Designing a helical minibinder against ribosomal protein uL23

The target was uL23, a protein of the large ribosomal subunit, and the binder was a 63-residue miniprotein with three helices.

Target sequence: MDINNIILYAELTEKDLNILDKHNKVVFIVNRNARKKEIKDSVEKLFNVKVEKVNTLIDSNGNKKAYIKLKKDYKAQDILSRLGLM

Starting binder: GEELSDREIRRALRSLFLRVFRRFREEQRRNPAKYASKRMRELAAGLEANQRRFLRELEEEEQ

The site combined a target strand (L8, Y9, A10), the loops around it, helix residues including E14, L17, D21, L46 and F47, and the tail from L83 onward. Much of it was nonpolar, with acidic side chains along one edge. The binder met it mainly through helices 1 and 3.

All structures and outcomes described here came from computation, and none was measured in an experiment. Each trial made several swaps in the parent, the best design up to that point, and was judged against it.

Trial 1 made Y35F in helix 2, where the tyrosine grazed target L12 and T13, and S37M in the following loop, where the serine hydrogen-bonded to target E14. The pair was predicted to be deleterious. F35 held no steady contact, and M37 only brushed E14. Methionine has no hydroxyl to offer a carboxylate, which may explain the decline.

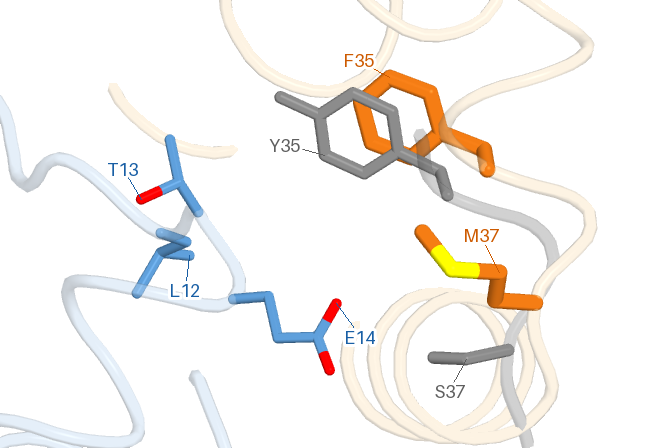
S37M and Y35F near target L12, T13 and E14, with old side chains gray, new ones orange and target residues blue. Dashes in these pictures mark polar contacts in a single prediction; the text goes by what most predictions agree on, which may be fewer bonds.

Trial 2 made A12S and R19Y in helix 1. The alanine lay lightly against target N4 and L46, and the arginine hydrogen-bonded to the backbone of target I7 and L8. These swaps were expected to hurt badly. S12 gained a hydrogen bond to N4, but Y19 merely rested on target Y9. Arginine's long, flexible side chain can deliver donors to exposed backbone carbonyls, and a rigid ring probably could not replace it.

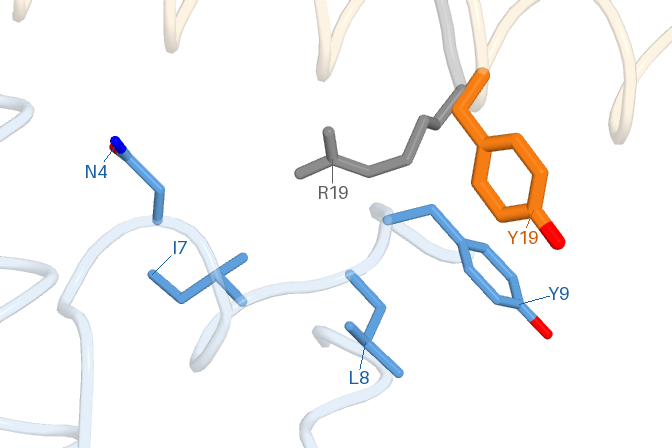
R19Y beside target I7, L8 and Y9.

In trial 3, helix 3 received R39I and L43I. The arginine touched target L17, hydrogen-bonded to N18 and formed a salt bridge with D21, while the leucine sat on target L12. The prediction was deleterious. I39 lay against E14 and L17 without polar bonds, and I43 shifted from L12 to L17. Either change could have been responsible.

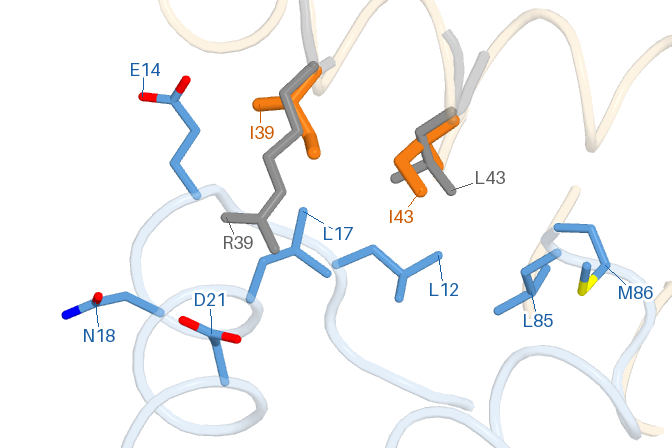
R39I and L43I with target L12, E14, L17, N18 and D21.

Trial 4 combined E2D, R39D, L47W and F54Y. Besides the arginine that paired with target D21, these replaced a leucine on target L85 and residues that skimmed target K45 (E2) and L83 (F54). The set was predicted to be strongly deleterious. D39 brought a negative charge close to target E14, a likely source of repulsion. W47 covered target G84 and L85 while binder F17 lost both, suggesting that the larger ring crowded its neighbor.

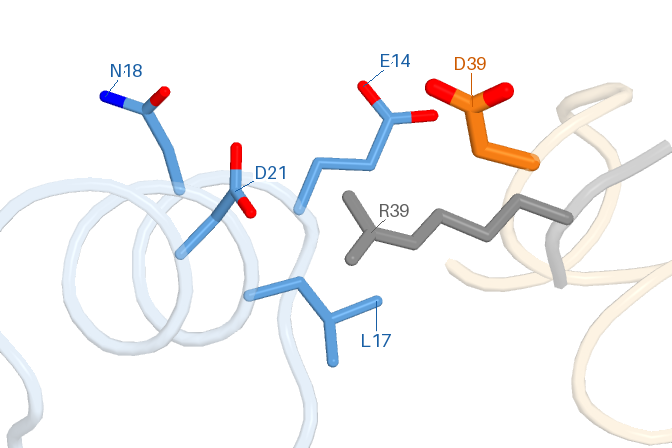
R39D among target E14, L17, N18 and D21.

Trial 5 paired L4I, at a loop residue touching target I3, with L16A, at a helix 1 residue nestled against target I7, Y9 and L83. A large deleterious effect was predicted. I4 kept its contact, whereas A16 hardly reached L83 and lost the others. A methyl group probably left this nonpolar hollow underfilled.

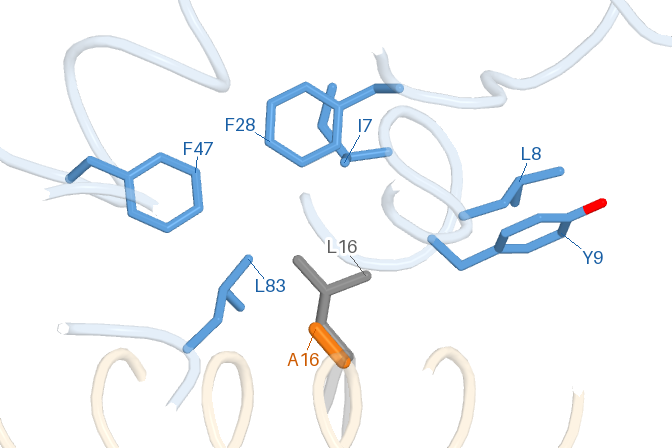
L16A facing target I7, Y9 and L83.

Trial 6 made R19L, Y35T, S37R and R39M, at positions that met the target strand's backbone, L12 and T13, E14, and the L17 to D21 stretch, respectively. Together they were expected to hurt severely. The variant could not be placed on the target with confidence, so its contacts offered no explanation.

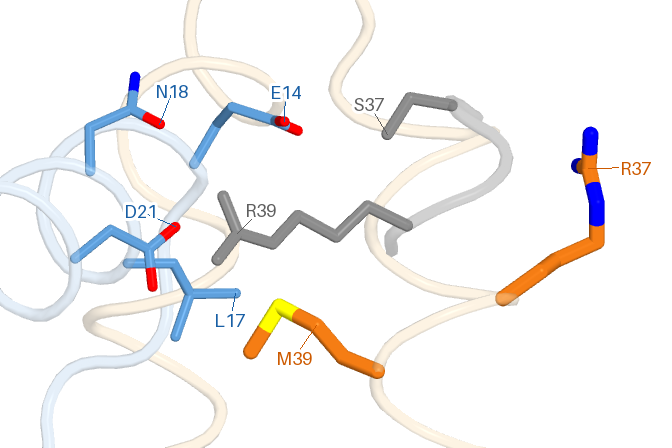
R39M and S37R near target E14, L17, N18 and D21, with the variant laid onto the parent's pose.

Trial 7 introduced L13Y, L16K, R39Q and M40H. Binder L13 had rested on target L46 and F47, L16 in its hollow, R39 beside target D21, and M40 along target T13, E14 and L17. The predicted effect was strongly deleterious, and no reliable binding arrangement emerged. Burying a lysine charge at position 16 would be costly, though no single swap could be blamed.

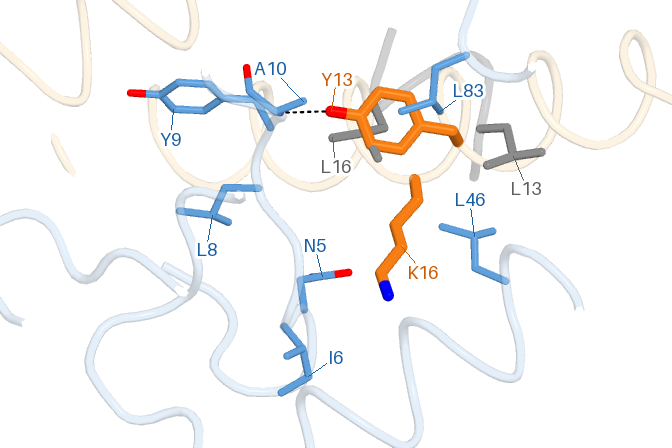
L13Y and L16K with target L8, Y9, A10, L46 and L83.

Trial 8 made F17L, at the ring lying on target G84 and L85, and R39K, at the partner of target D21. This combination was expected to hurt. K39 kept the salt bridge but not the bond to target N18. The new leucine moved to target L83, while binder V20 lost target L12 and L85 and binder N50 lost its bond to G84. The phenyl ring may have helped seat the target's tail.

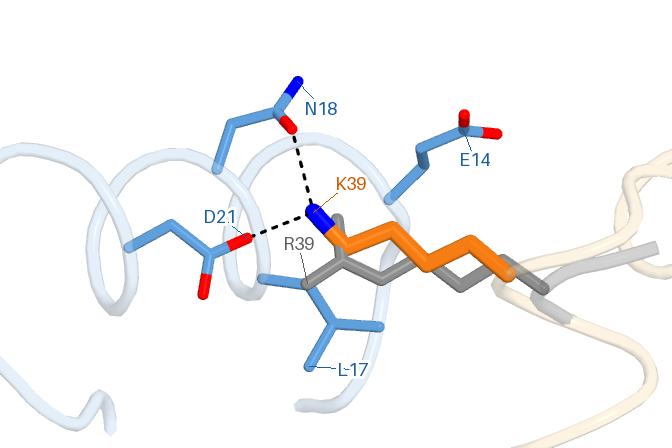
R39K with target E14, L17, N18 and D21.

In trial 9, R39K accompanied R19W, which replaced the arginine bonded to the target strand. The result was predicted to be highly deleterious. W19 only grazed target L8 and Y9, and K39 bonded to target N18 rather than D21. The missing backbone bonds at position 19 were a plausible cause.

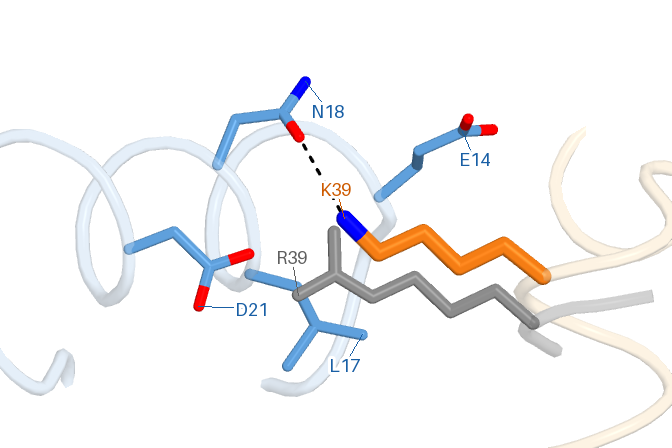
R39K beside target E14, L17, N18 and D21.

Trial 10 exchanged the same arginines, at the target's strand and its acidic edge, through R19M and R39F. These swaps were expected to hurt greatly. M19 lay on target Y9 and F39 on target L17, with their polar bonds gone. Nonpolar contact apparently could not make up for losing both arginines.

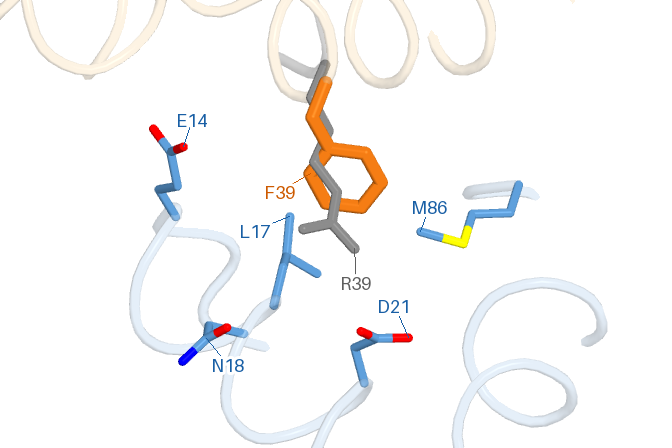
R39F near target E14, L17, N18 and D21.

Trial 11 made V20T in helix 1, where the valine touched target Y9, A10, L12 and L85, and G46H in helix 3, where the glycine had no steady partner. The pair was predicted to be beneficial and became the new parent. T20 gave up Y9 but kept the other contacts and hydrogen-bonded to the backbone of A10. Threonine resembles valine in shape, so it could plausibly satisfy a backbone group with little disturbance. H46 reached target L85 and M86 and bonded to the backbone of M86, extending the interface along the tail. Either swap, or both, could have supplied the gain.

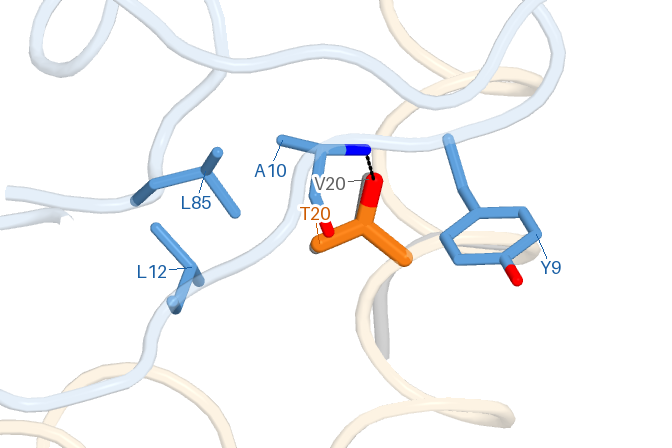
V20T among target Y9, A10, L12 and L85.

Trial 12 enlarged two side chains with L16F, in the hollow at target I7, Y9 and L83, and M40Y, on target T13 and E14. The predicted outcome was strongly deleterious. Yet F16 added target L8, A10 and F28, and Y40 bonded to the backbone of target L12 and E14. Meanwhile, binder L13, T20 and S37 lost their links to target L83, L12 and E14, respectively. The rings may have won their contacts by displacing others.

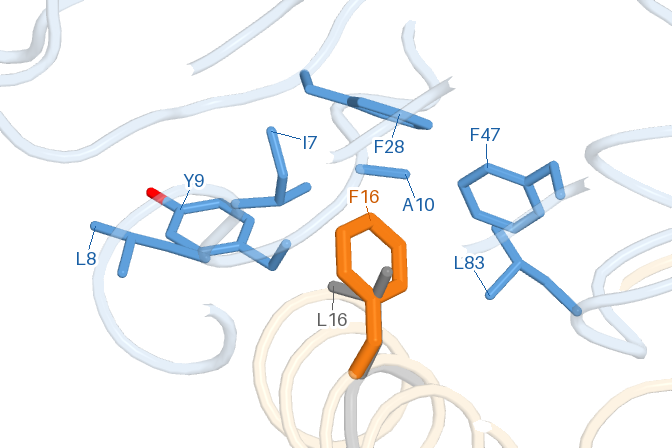
L16F with target I7, L8, Y9, A10, F28 and L83.

Trial 13 made M40R, beside target T13 and E14, and H46M, at the histidine on target L85 and M86. The two were expected to hurt considerably. R40 kept its neighbors and bonded to the backbone of target L12, while M46 retained only nonpolar contact with M86. A looser hold on the tail or a poorly accommodated charge at position 40 might have contributed, but the contacts did not explain so large a drop.

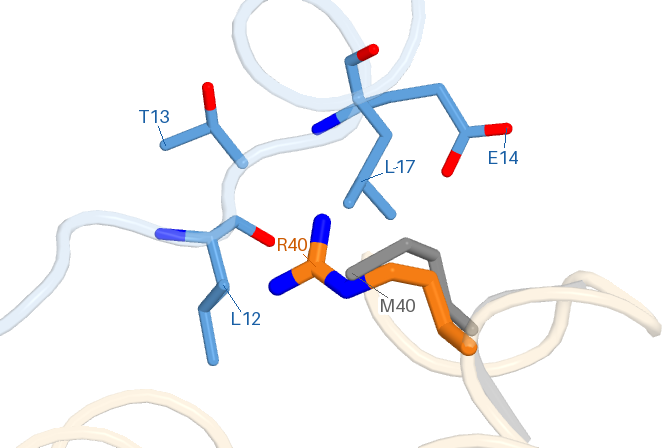
M40R near target L12, T13 and E14.

Trial 14 combined G1S, A12L, L16I and N50Q. The glycine had skimmed target K45, and the alanine target I3, N4 and L46. The leucine occupied the hollow, and the asparagine bonded to the backbone of target G84. The set was expected to help, and all four swaps were carried into the next parent. L12 now sat against target N4 and L46, plausibly filling space that alanine had left open. I16 kept target I7 and L83, Q50 touched G84 without the hydrogen bond, and S1 had no steady contact. Binder R19 also lost its bond to I7, so the gain came despite lost hydrogen bonds.

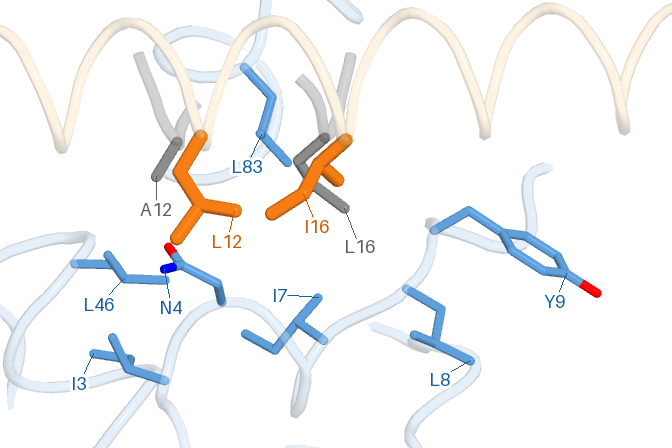
L16I and A12L with target N4, I7, Y9, L46 and L83.

Trial 15 made I16L, F21Y, M40L and H46F. Binder I16 touched target I7 and L83, F21 had no steady partner, M40 lay on target T13 and E14, and H46 covered the tail, now bonding to the backbone of G84 and M86. The combination was predicted to be neutral, and the parent stayed. L16 regained target Y9, Y21 remained uninvolved, and L40 kept methionine's contacts. F46 still covered target L85 and M86 without hydrogen bonds, suggesting that a ring's coverage mattered more than those bonds, unless other changes compensated.

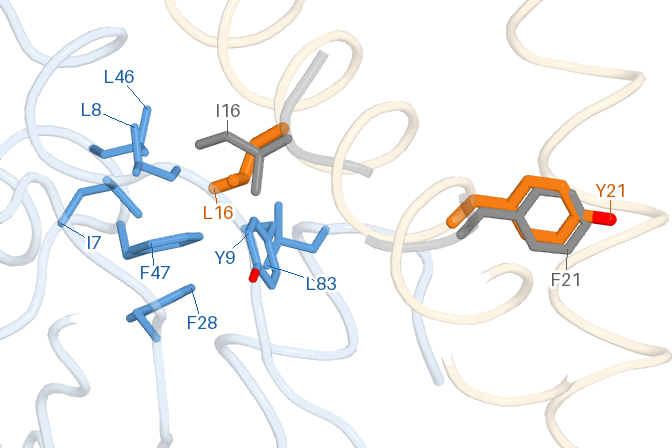
I16L and F21Y with target I7, Y9 and L83.

Trial 16 paired R23K, on target Y9, with M40L, on target T13 and E14. They were expected neither to help nor to hurt, and were not kept. K23 still lay on Y9, probably because lysine also has a long aliphatic stem. L40 held E14 alone, again suggesting that a medium nonpolar residue sufficed there.

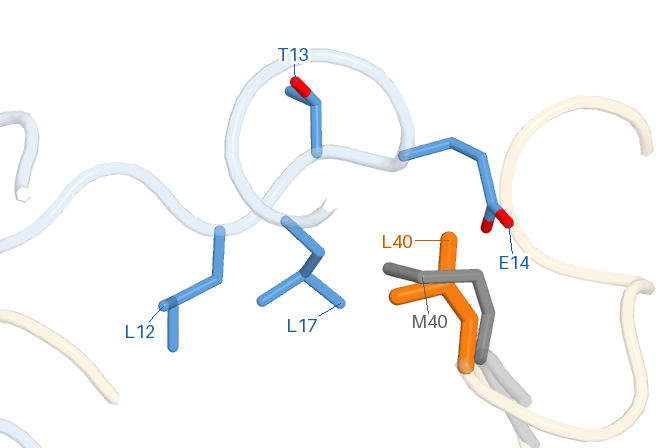
M40L beside target T13, E14 and L17.

Trial 17 made L4Y, F17L, Y35N and L47I, where the old residues met target I3, G84 and L85, L12 and T13, and L85, respectively. A deleterious effect was predicted. Y4 added target K45, I47 kept L85, and N35 had no steady contact. The leucine at 17 traded G84 for L83, while binder T20 and L43 both lost target L12. The resemblance to trial 8 pointed toward F17L, without isolating it.

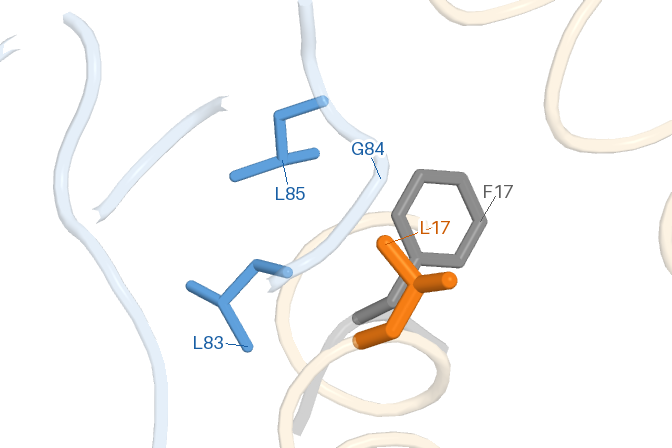
F17L against target L83, G84 and L85.

Trial 18 brought together M40Y, L43I, H46F and F54L in helix 3. The original residues touched target T13 and E14, L12, the tail, and, faintly, L83 and G84. This set was expected to hurt. F46 kept L85 and M86, but Y40 and I43 made only glancing contacts, L54 had no steady one, and binder S37 lost its bond to E14. Since H46F had been tolerated in trial 15, poor fit at positions 40 and 43 seemed the likelier cause.

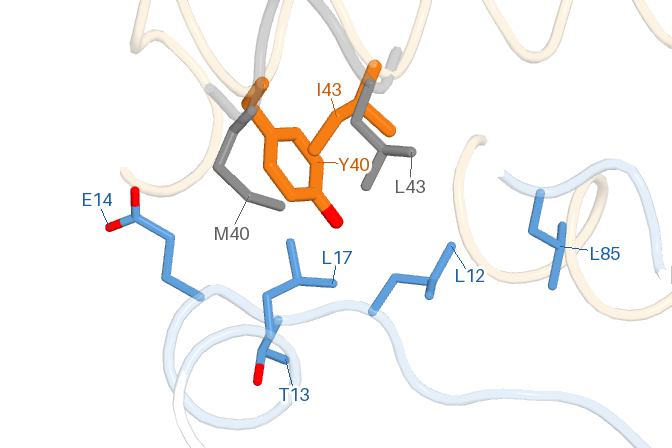
M40Y and L43I near target L12, T13, E14 and L17.

Trial 19 made L13M, R39M, L47I and F54I. Binder L13 touched target F47 and L83, R39 met target L17 and D21, L47 lay on target L85, and F54 skimmed the tail. The predicted effect was neutral, so the parent was retained. M13 and I47 preserved their contacts, and I54 had no steady partner. M39 lay on target E14 and L17 without a salt bridge, implying that the charge pair was dispensable in this setting.

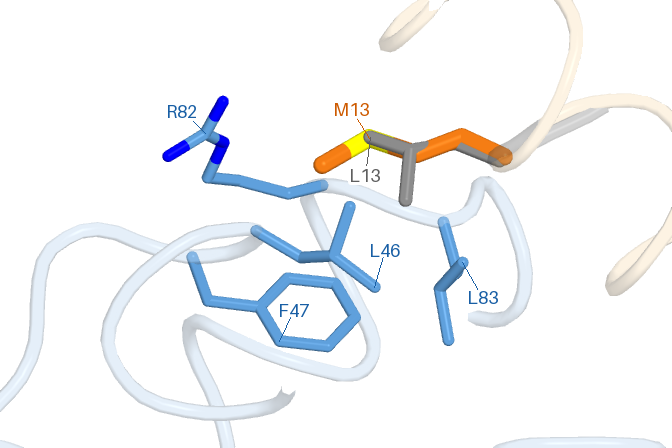
L13M with target L46, F47, R82 and L83.

The best design was therefore the product of trial 14, carrying G1S, A12L, L16I, V20T, G46H and N50Q. It was predicted to be far better than the start, with a confidently modelled interface.

Final binder: SEELSDREIRRLLRSIFLRTFRRFREEQRRNPAKYASKRMRELAAHLEAQQRRFLRELEEEEQ

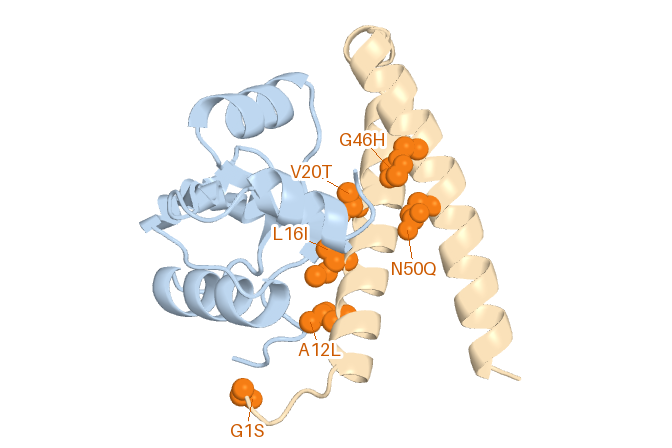
The final complex, with the target pale blue, the binder pale orange and side chains that differ from the start as orange spheres.

Because the swaps came in groups, the preferences of individual positions remained inferences. In helix 1, the predictions favored medium nonpolar side chains against target I7, L46, F47 and L83: leucine at 12, leucine or methionine at 13, and isoleucine or leucine at 16. They also favored phenylalanine at 17 on the target's tail, and arginine at 19 and threonine at 20 to bond with the strand's backbone.

Further along the binder, they favored serine at 37 facing target E14, methionine or leucine at 40, leucine at 43 on target L12, a histidine or phenylalanine ring at 46 over target L85 and M86, and leucine or isoleucine at 47. Position 39 accepted arginine or methionine, both long enough to lie along target L17. The predictions disfavored an acid at 39, a tiny, charged or aromatic residue at 16, tyrosine or arginine at 40, leucine at 17, isoleucine at 43, and every tested replacement of R19.